# Fitting a minibinder to a TIGR01777 family protein

A leucine sits on a loop of this target, a TIGR01777 family protein from Bacteriovoracales, with hydrophobic helix residues nearby. A 69-residue minibinder lays its second helix across this patch. All structures and binding effects here are computed; none are measured.

Target: MKVLISGGSGFIGTNITQSLLDHGHEEVRILTRNTANKQGNEQVKYFKWDVENGEMDMAALMGVDAVINLAGENIADSRWSEEKKDKIYNSRINATNLLHDKLKQLKTRGLPLPKKFVSTSAIGIYGDRSDEELTSDSSISSDFLAEVCQHWESSALRIQNLDVDVKIIRVGIVLSSEGGALAKMLPAFNLGLAGRIGDGHQYMSWIHIRDLCDLYRFLIEHDTEKQIINGVAPNPIENIDFTQTLGRVLHRPTLIPLPEFAAKTIFGEMSQIMLGSQKVSCEETKACGFEYSFNFLEAALRDTLKNHSE

Starting binder: DDDDEEDEEEREELRRLIRMLEDMKDNGADEYPFRQLASFILTFLMFSDGDDPEADAELMRAFMRILRR

Each round mutates the working design, the best binder so far, and is judged against it.

## Round 1

The predicted outcome for arginine 35 to serine is a large loss. On the binder's second helix, Arg35 lies against the target's Leu193 and Ile256. Serine is probably too short to cover them, and the variant finds no reliable binding position.

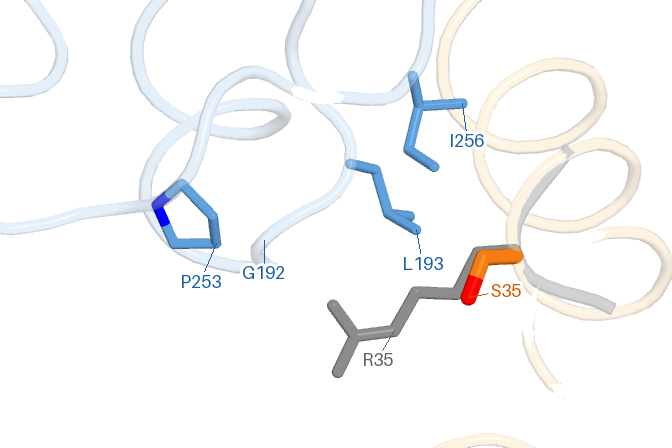
Arginine 35 to serine, overlaid on the earlier pose near Leu193 and Ile256, with old side chains gray, new ones orange and target residues blue. Here and below, any dashes link polar atoms that lie close in one sampled model; the description keeps to bonds found in a majority of the models.

## Round 2

With alanine 38 to isoleucine, phenylalanine 40 to tyrosine and methionine 46 to leucine, the binder is predicted to hold far less firmly. The original residues touch the target's Leu193, Ala262/Ile266 and Pro187, respectively. The variant's placement is uncertain, and no single mutation can be blamed.

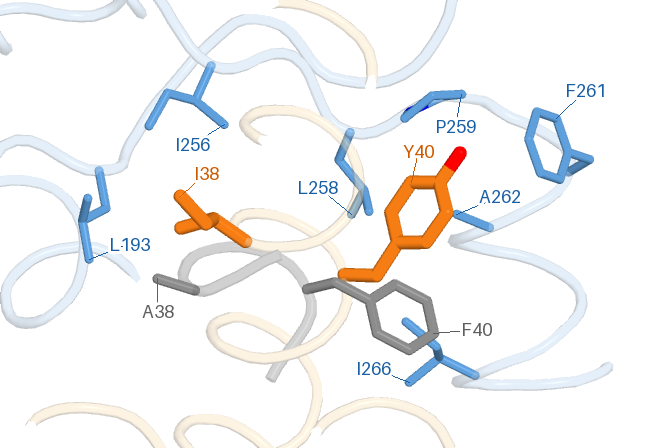
Phenylalanine 40 to tyrosine and alanine 38 to isoleucine, near target Leu193, Ala262 and Ile266.

## Round 3

Together, alanine 38 to asparagine, phenylalanine 44 to tyrosine and phenylalanine 47 to threonine sharply weaken predicted binding. No dependable pose emerges. All three add polarity against hydrophobic surface, and threonine probably cannot replace the ring that reaches the target's Ile266, Phe267 and Met270.

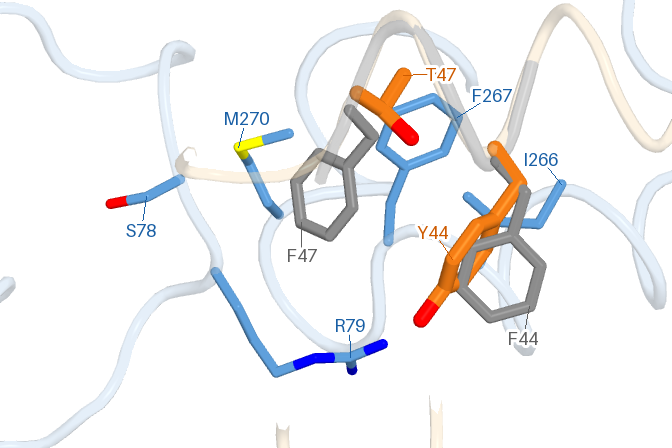
Phenylalanine 47 to threonine and phenylalanine 44 to tyrosine, overlaid on the earlier pose near target Ile266, Phe267 and Met270.

## Round 4

The variant with arginine 35 to tryptophan and leucine 42 to methionine is expected to bind far less strongly. It has no convincing placement. Losing arginine's charge could matter, as could disturbing position 42's fit against the target's Ala188, Leu191 and Leu193.

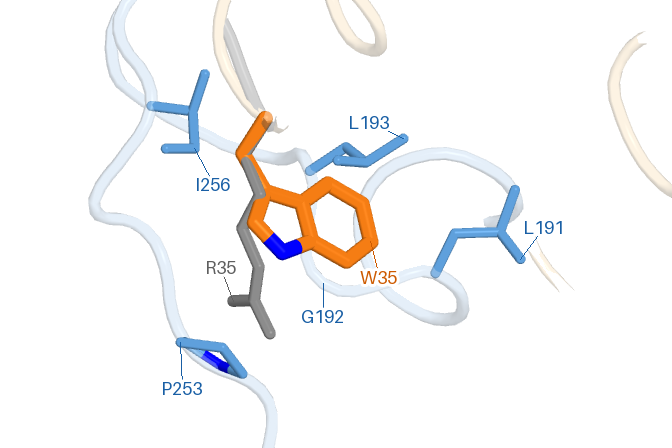
Arginine 35 to tryptophan, overlaid on the earlier pose near target Leu193 and Ile256.

## Round 5

For tyrosine 32 to threonine, leucine 42 to alanine and phenylalanine 47 to glutamate, the computed result is a heavy loss. The binder no longer docks convincingly. Shorter side chains plausibly uncover the target's Ile256 and Leu191, while glutamate brings charge to an oily spot.

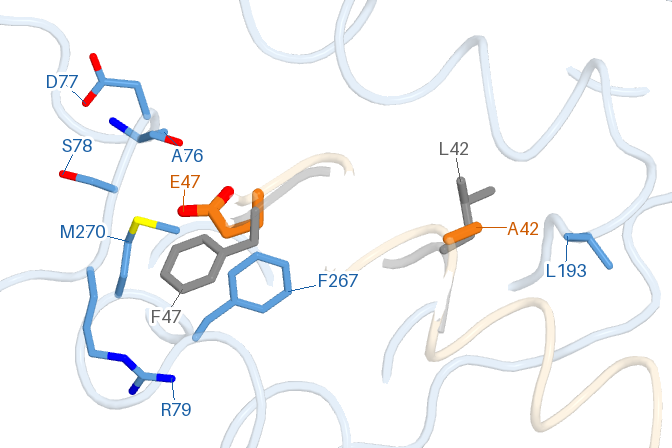
Phenylalanine 47 to glutamate and leucine 42 to alanine, overlaid on the earlier pose near target Leu193, Phe267 and Met270.

## Round 6

With arginine 35 to methionine and glutamine 36 to isoleucine, the modelled grip is much looser, and the pose is unresolved. Gln36 only grazes the target's Ile256. Methionine keeps much of arginine's reach but none of its charge, hinting that length alone is insufficient, though isoleucine may contribute.

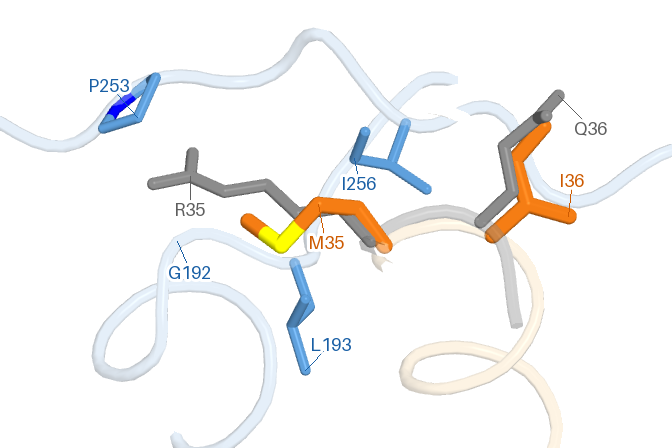
Arginine 35 to methionine and glutamine 36 to isoleucine, near target Leu193 and Ile256.

## Round 7

Leucine 42 to phenylalanine strengthens predicted binding. The ring keeps leucine's contacts with the target's Ala188, Leu191 and Leu193 and adds Pro187, apparently filling this hydrophobic patch more fully. Phe42 enters the working design.

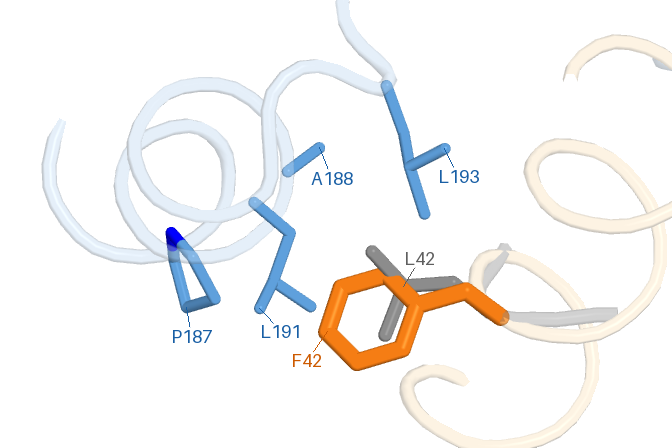
Leucine 42 to phenylalanine, near target Pro187, Ala188, Leu191 and Leu193.

## Round 8

The variant combining tyrosine 32 to phenylalanine, methionine 64 to leucine and leucine 67 to valine is predicted to bind much more weakly. Phe32 keeps the target's Ile256 and adds Pro257. On the binder's third helix, Leu64 still meets target Leu191, but the shorter Val67 loses it, a possible cause.

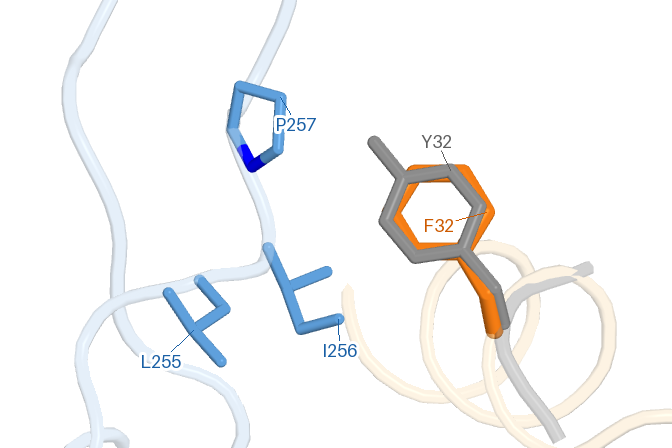
Tyrosine 32 to phenylalanine, near target Ile256 and Pro257.

## Round 9

The predicted outcome for aspartate 3 to arginine is a wash. The swap removes a like-charge pairing between the binder's first helix and the target's Glu83, but arginine hardly reaches that residue. Asp3 stays for now.

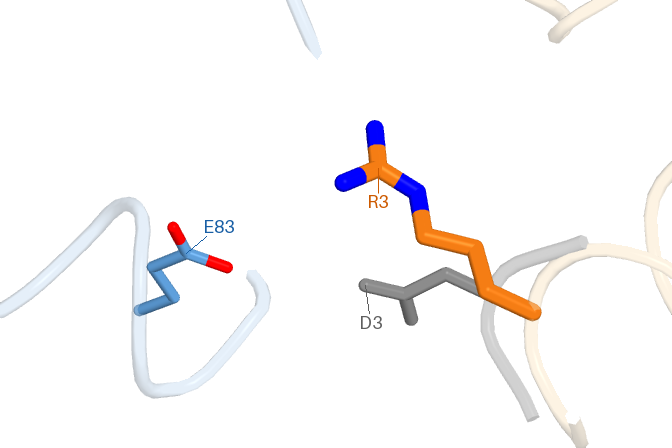
Aspartate 3 to arginine, near target Glu83.

## Round 10

With arginine 35 to lysine, the binder is expected to hold about as firmly. Lysine still covers the target's Leu193 and Ile256, though it drops arginine's hydrogen bond to the Leu191 backbone. A long, positive side chain seems to matter more than that bond. Arg35 stays.

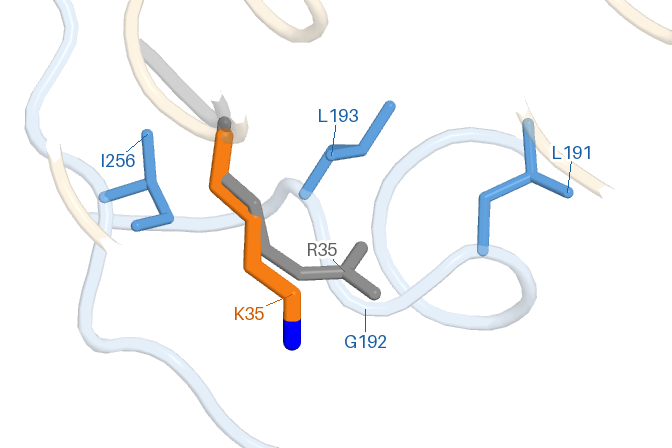
Arginine 35 to lysine, near target Leu191, Leu193 and Ile256.

## Round 11

Phenylalanine 47 to tyrosine with leucine 67 to tyrosine improves modelled binding. Tyr47 keeps the target's Phe267 and Met270, trades Ile266 for Lys184 and Met274, and forms a backbone-to-backbone hydrogen bond with Arg79. Tyr67 keeps target Leu191, hydrogen-bonds to its backbone and reaches Leu193.

The binder's Arg35 and Phe44 also gain hydrogen bonds, to target Gly192 and Arg79. Both tyrosines carry forward, their separate contributions unknown.

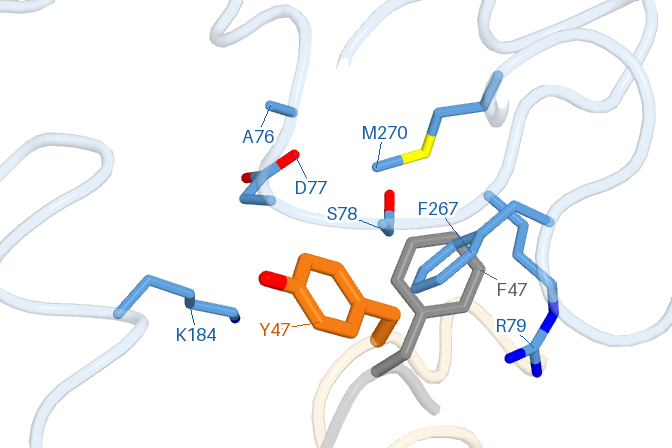
Phenylalanine 47 to tyrosine, near target Arg79, Lys184, Phe267 and Met270.

## Round 12

The variant with alanine 38 to valine and tyrosine 67 to tryptophan is predicted to bind far less strongly. Val38 only brushes the target's Leu193. Trp67 leaves target Leu191, hydrogen bond included, and rests on Leu193 and Ile256. The binder's Arg35 trades its bond to target Gly192 for one to Leu255, suggesting that added bulk shifts the binder.

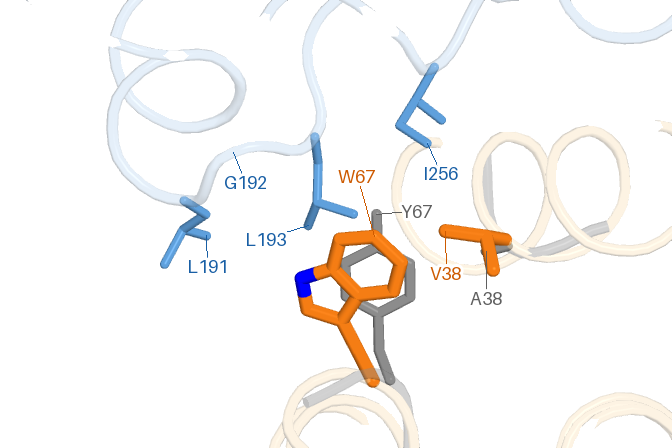
Tyrosine 67 to tryptophan and alanine 38 to valine, with the old binder overlaid on the new pose, near target Leu191, Leu193 and Ile256.

## Round 13

For aspartate 3 to arginine, threonine 43 to leucine and methionine 46 to histidine, the computed result is a gain. Leu43 keeps the target's Ile266 and exchanges Phe267 for Leu258, suitable neighbours for a nonpolar side chain. His46 retains methionine's contacts with target Lys184 and Pro187 and adds a hydrogen bond to the Lys184 backbone.

Arg3 makes no lasting contact and was neutral alone, so the other two probably supply the gain. All three carry forward.

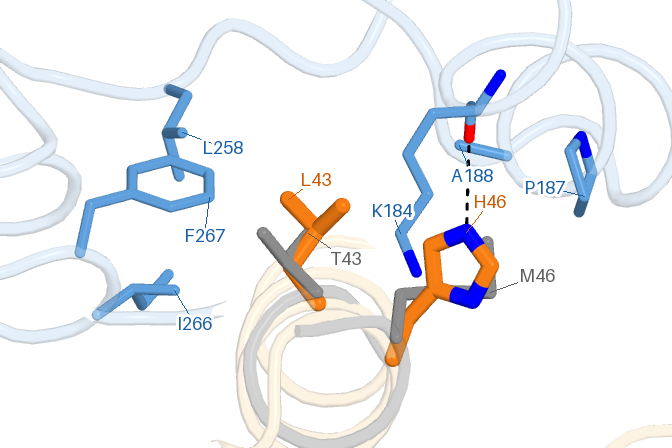
Methionine 46 to histidine and threonine 43 to leucine, near target Lys184, Pro187, Leu258 and Ile266.

## Round 14

With serine 39 to lysine and aspartate 49 to glycine, the predicted hold is about the same. Lys39 keeps serine's hydrogen bond to the target's Leu193 backbone and reaches Ile256 and Leu258, but the binder's Ala38 loses Leu193, perhaps offsetting that. Loop position 49 remains marginal. Neither mutation is kept.

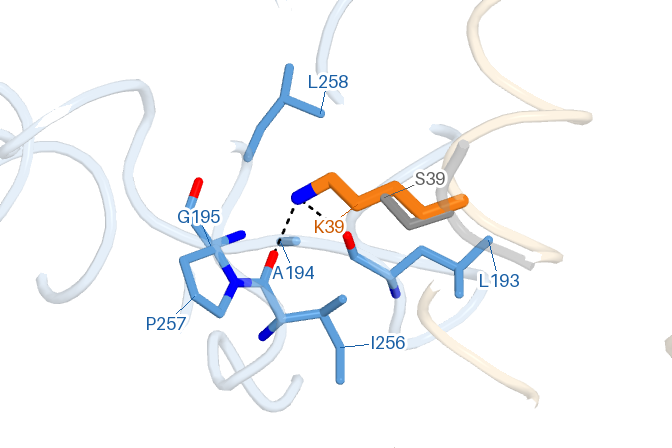
Serine 39 to lysine, near target Leu193, Ile256 and Leu258.

## Round 15

Phenylalanine 44 to tyrosine with phenylalanine 63 to alanine greatly weakens predicted binding, leaving no trustworthy pose. Phe44 lies against the target's Arg79 and Ile266, where a hydroxyl may fit poorly. Phe63 scarcely meets the target, but removing its ring could unsettle the binder's fold.

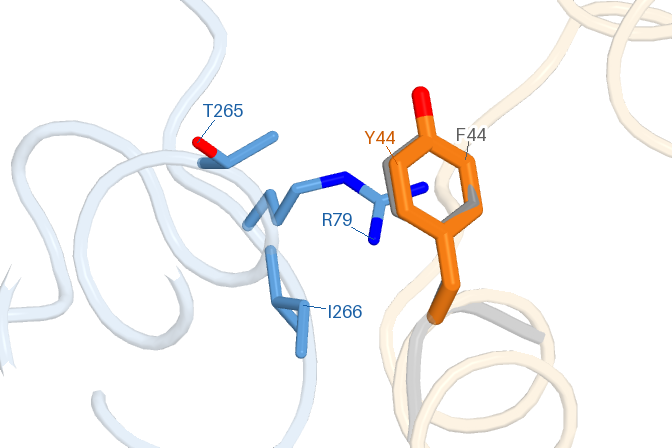
Phenylalanine 44 to tyrosine, overlaid on the earlier pose near target Arg79 and Ile266.

## Round 16

The variant with phenylalanine 40 to tryptophan and aspartate 49 to arginine is expected to bind about as strongly. Trp40 keeps the target's Ile266 and trades Thr265 for Phe261 and Ala262. Arg49 brings like charge against target Arg79, and the binder's Ser39 loses its hydrogen bond. These effects may cancel, and neither mutation is adopted.

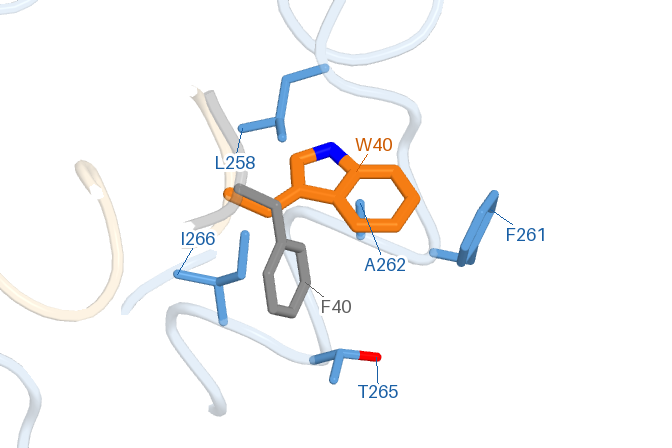
Phenylalanine 40 to tryptophan, near target Phe261, Ala262 and Ile266.

## Round 17

The predicted outcome for aspartate 49 to leucine is a loss. Aspartate skims the target's Ser78 and Arg79, while leucine makes no steady contact. Despite gains elsewhere, the binder's Phe44 and Tyr47 lose their hydrogen bonds to Arg79. Since variants with glycine or arginine here hold up, loop shape may matter more than charge.

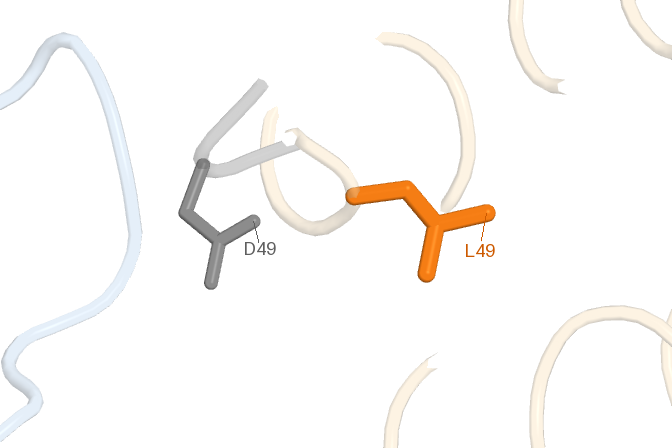
Aspartate 49 to leucine, with the old binder overlaid on the new pose and no target residue close enough to draw.

## What this target wants

The best design comes from round 13, carrying Arg3, Phe42, Leu43, His46, Tyr47 and Tyr67. It is predicted to bind far better than the starting binder, with a confidently modelled interface.

Final binder: DDRDEEDEEEREELRRLIRMLEDMKDNGADEYPFRQLASFIFLFLHYSDGDDPEADAELMRAFMRIYRR

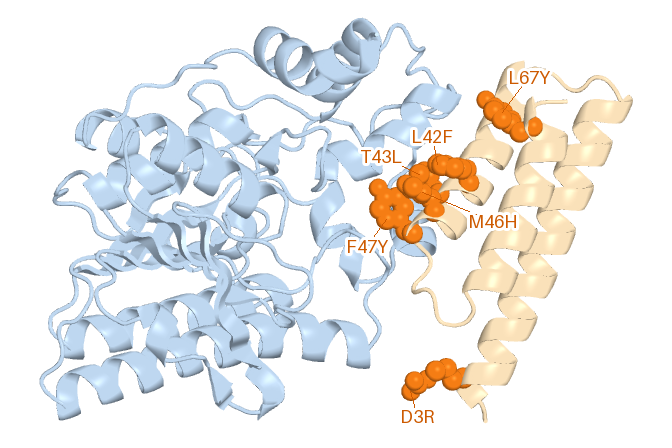
The final complex, with the target pale blue, the binder pale orange and side chains that differ from the start as orange spheres.

The predictions favor hydrophobic coverage edged with hydrogen bonds to the target's backbone. Around target Leu191 and Leu193, that means phenylalanine at binder position 42, a long positive side chain at 35 and, less certainly, tyrosine at 67 and alanine at 38. Along the target stretch from Leu258 to Met274, it means rings at binder positions 40, 44 and 47 and leucine at 43, with His46 meeting target Lys184.

The predictions disfavor serine at 35 and leucine at 49. On evidence from combined mutations only, they also argue against enlarging 38, shrinking 42, 47 or 67, and placing tyrosine at 44 or tryptophan at 67.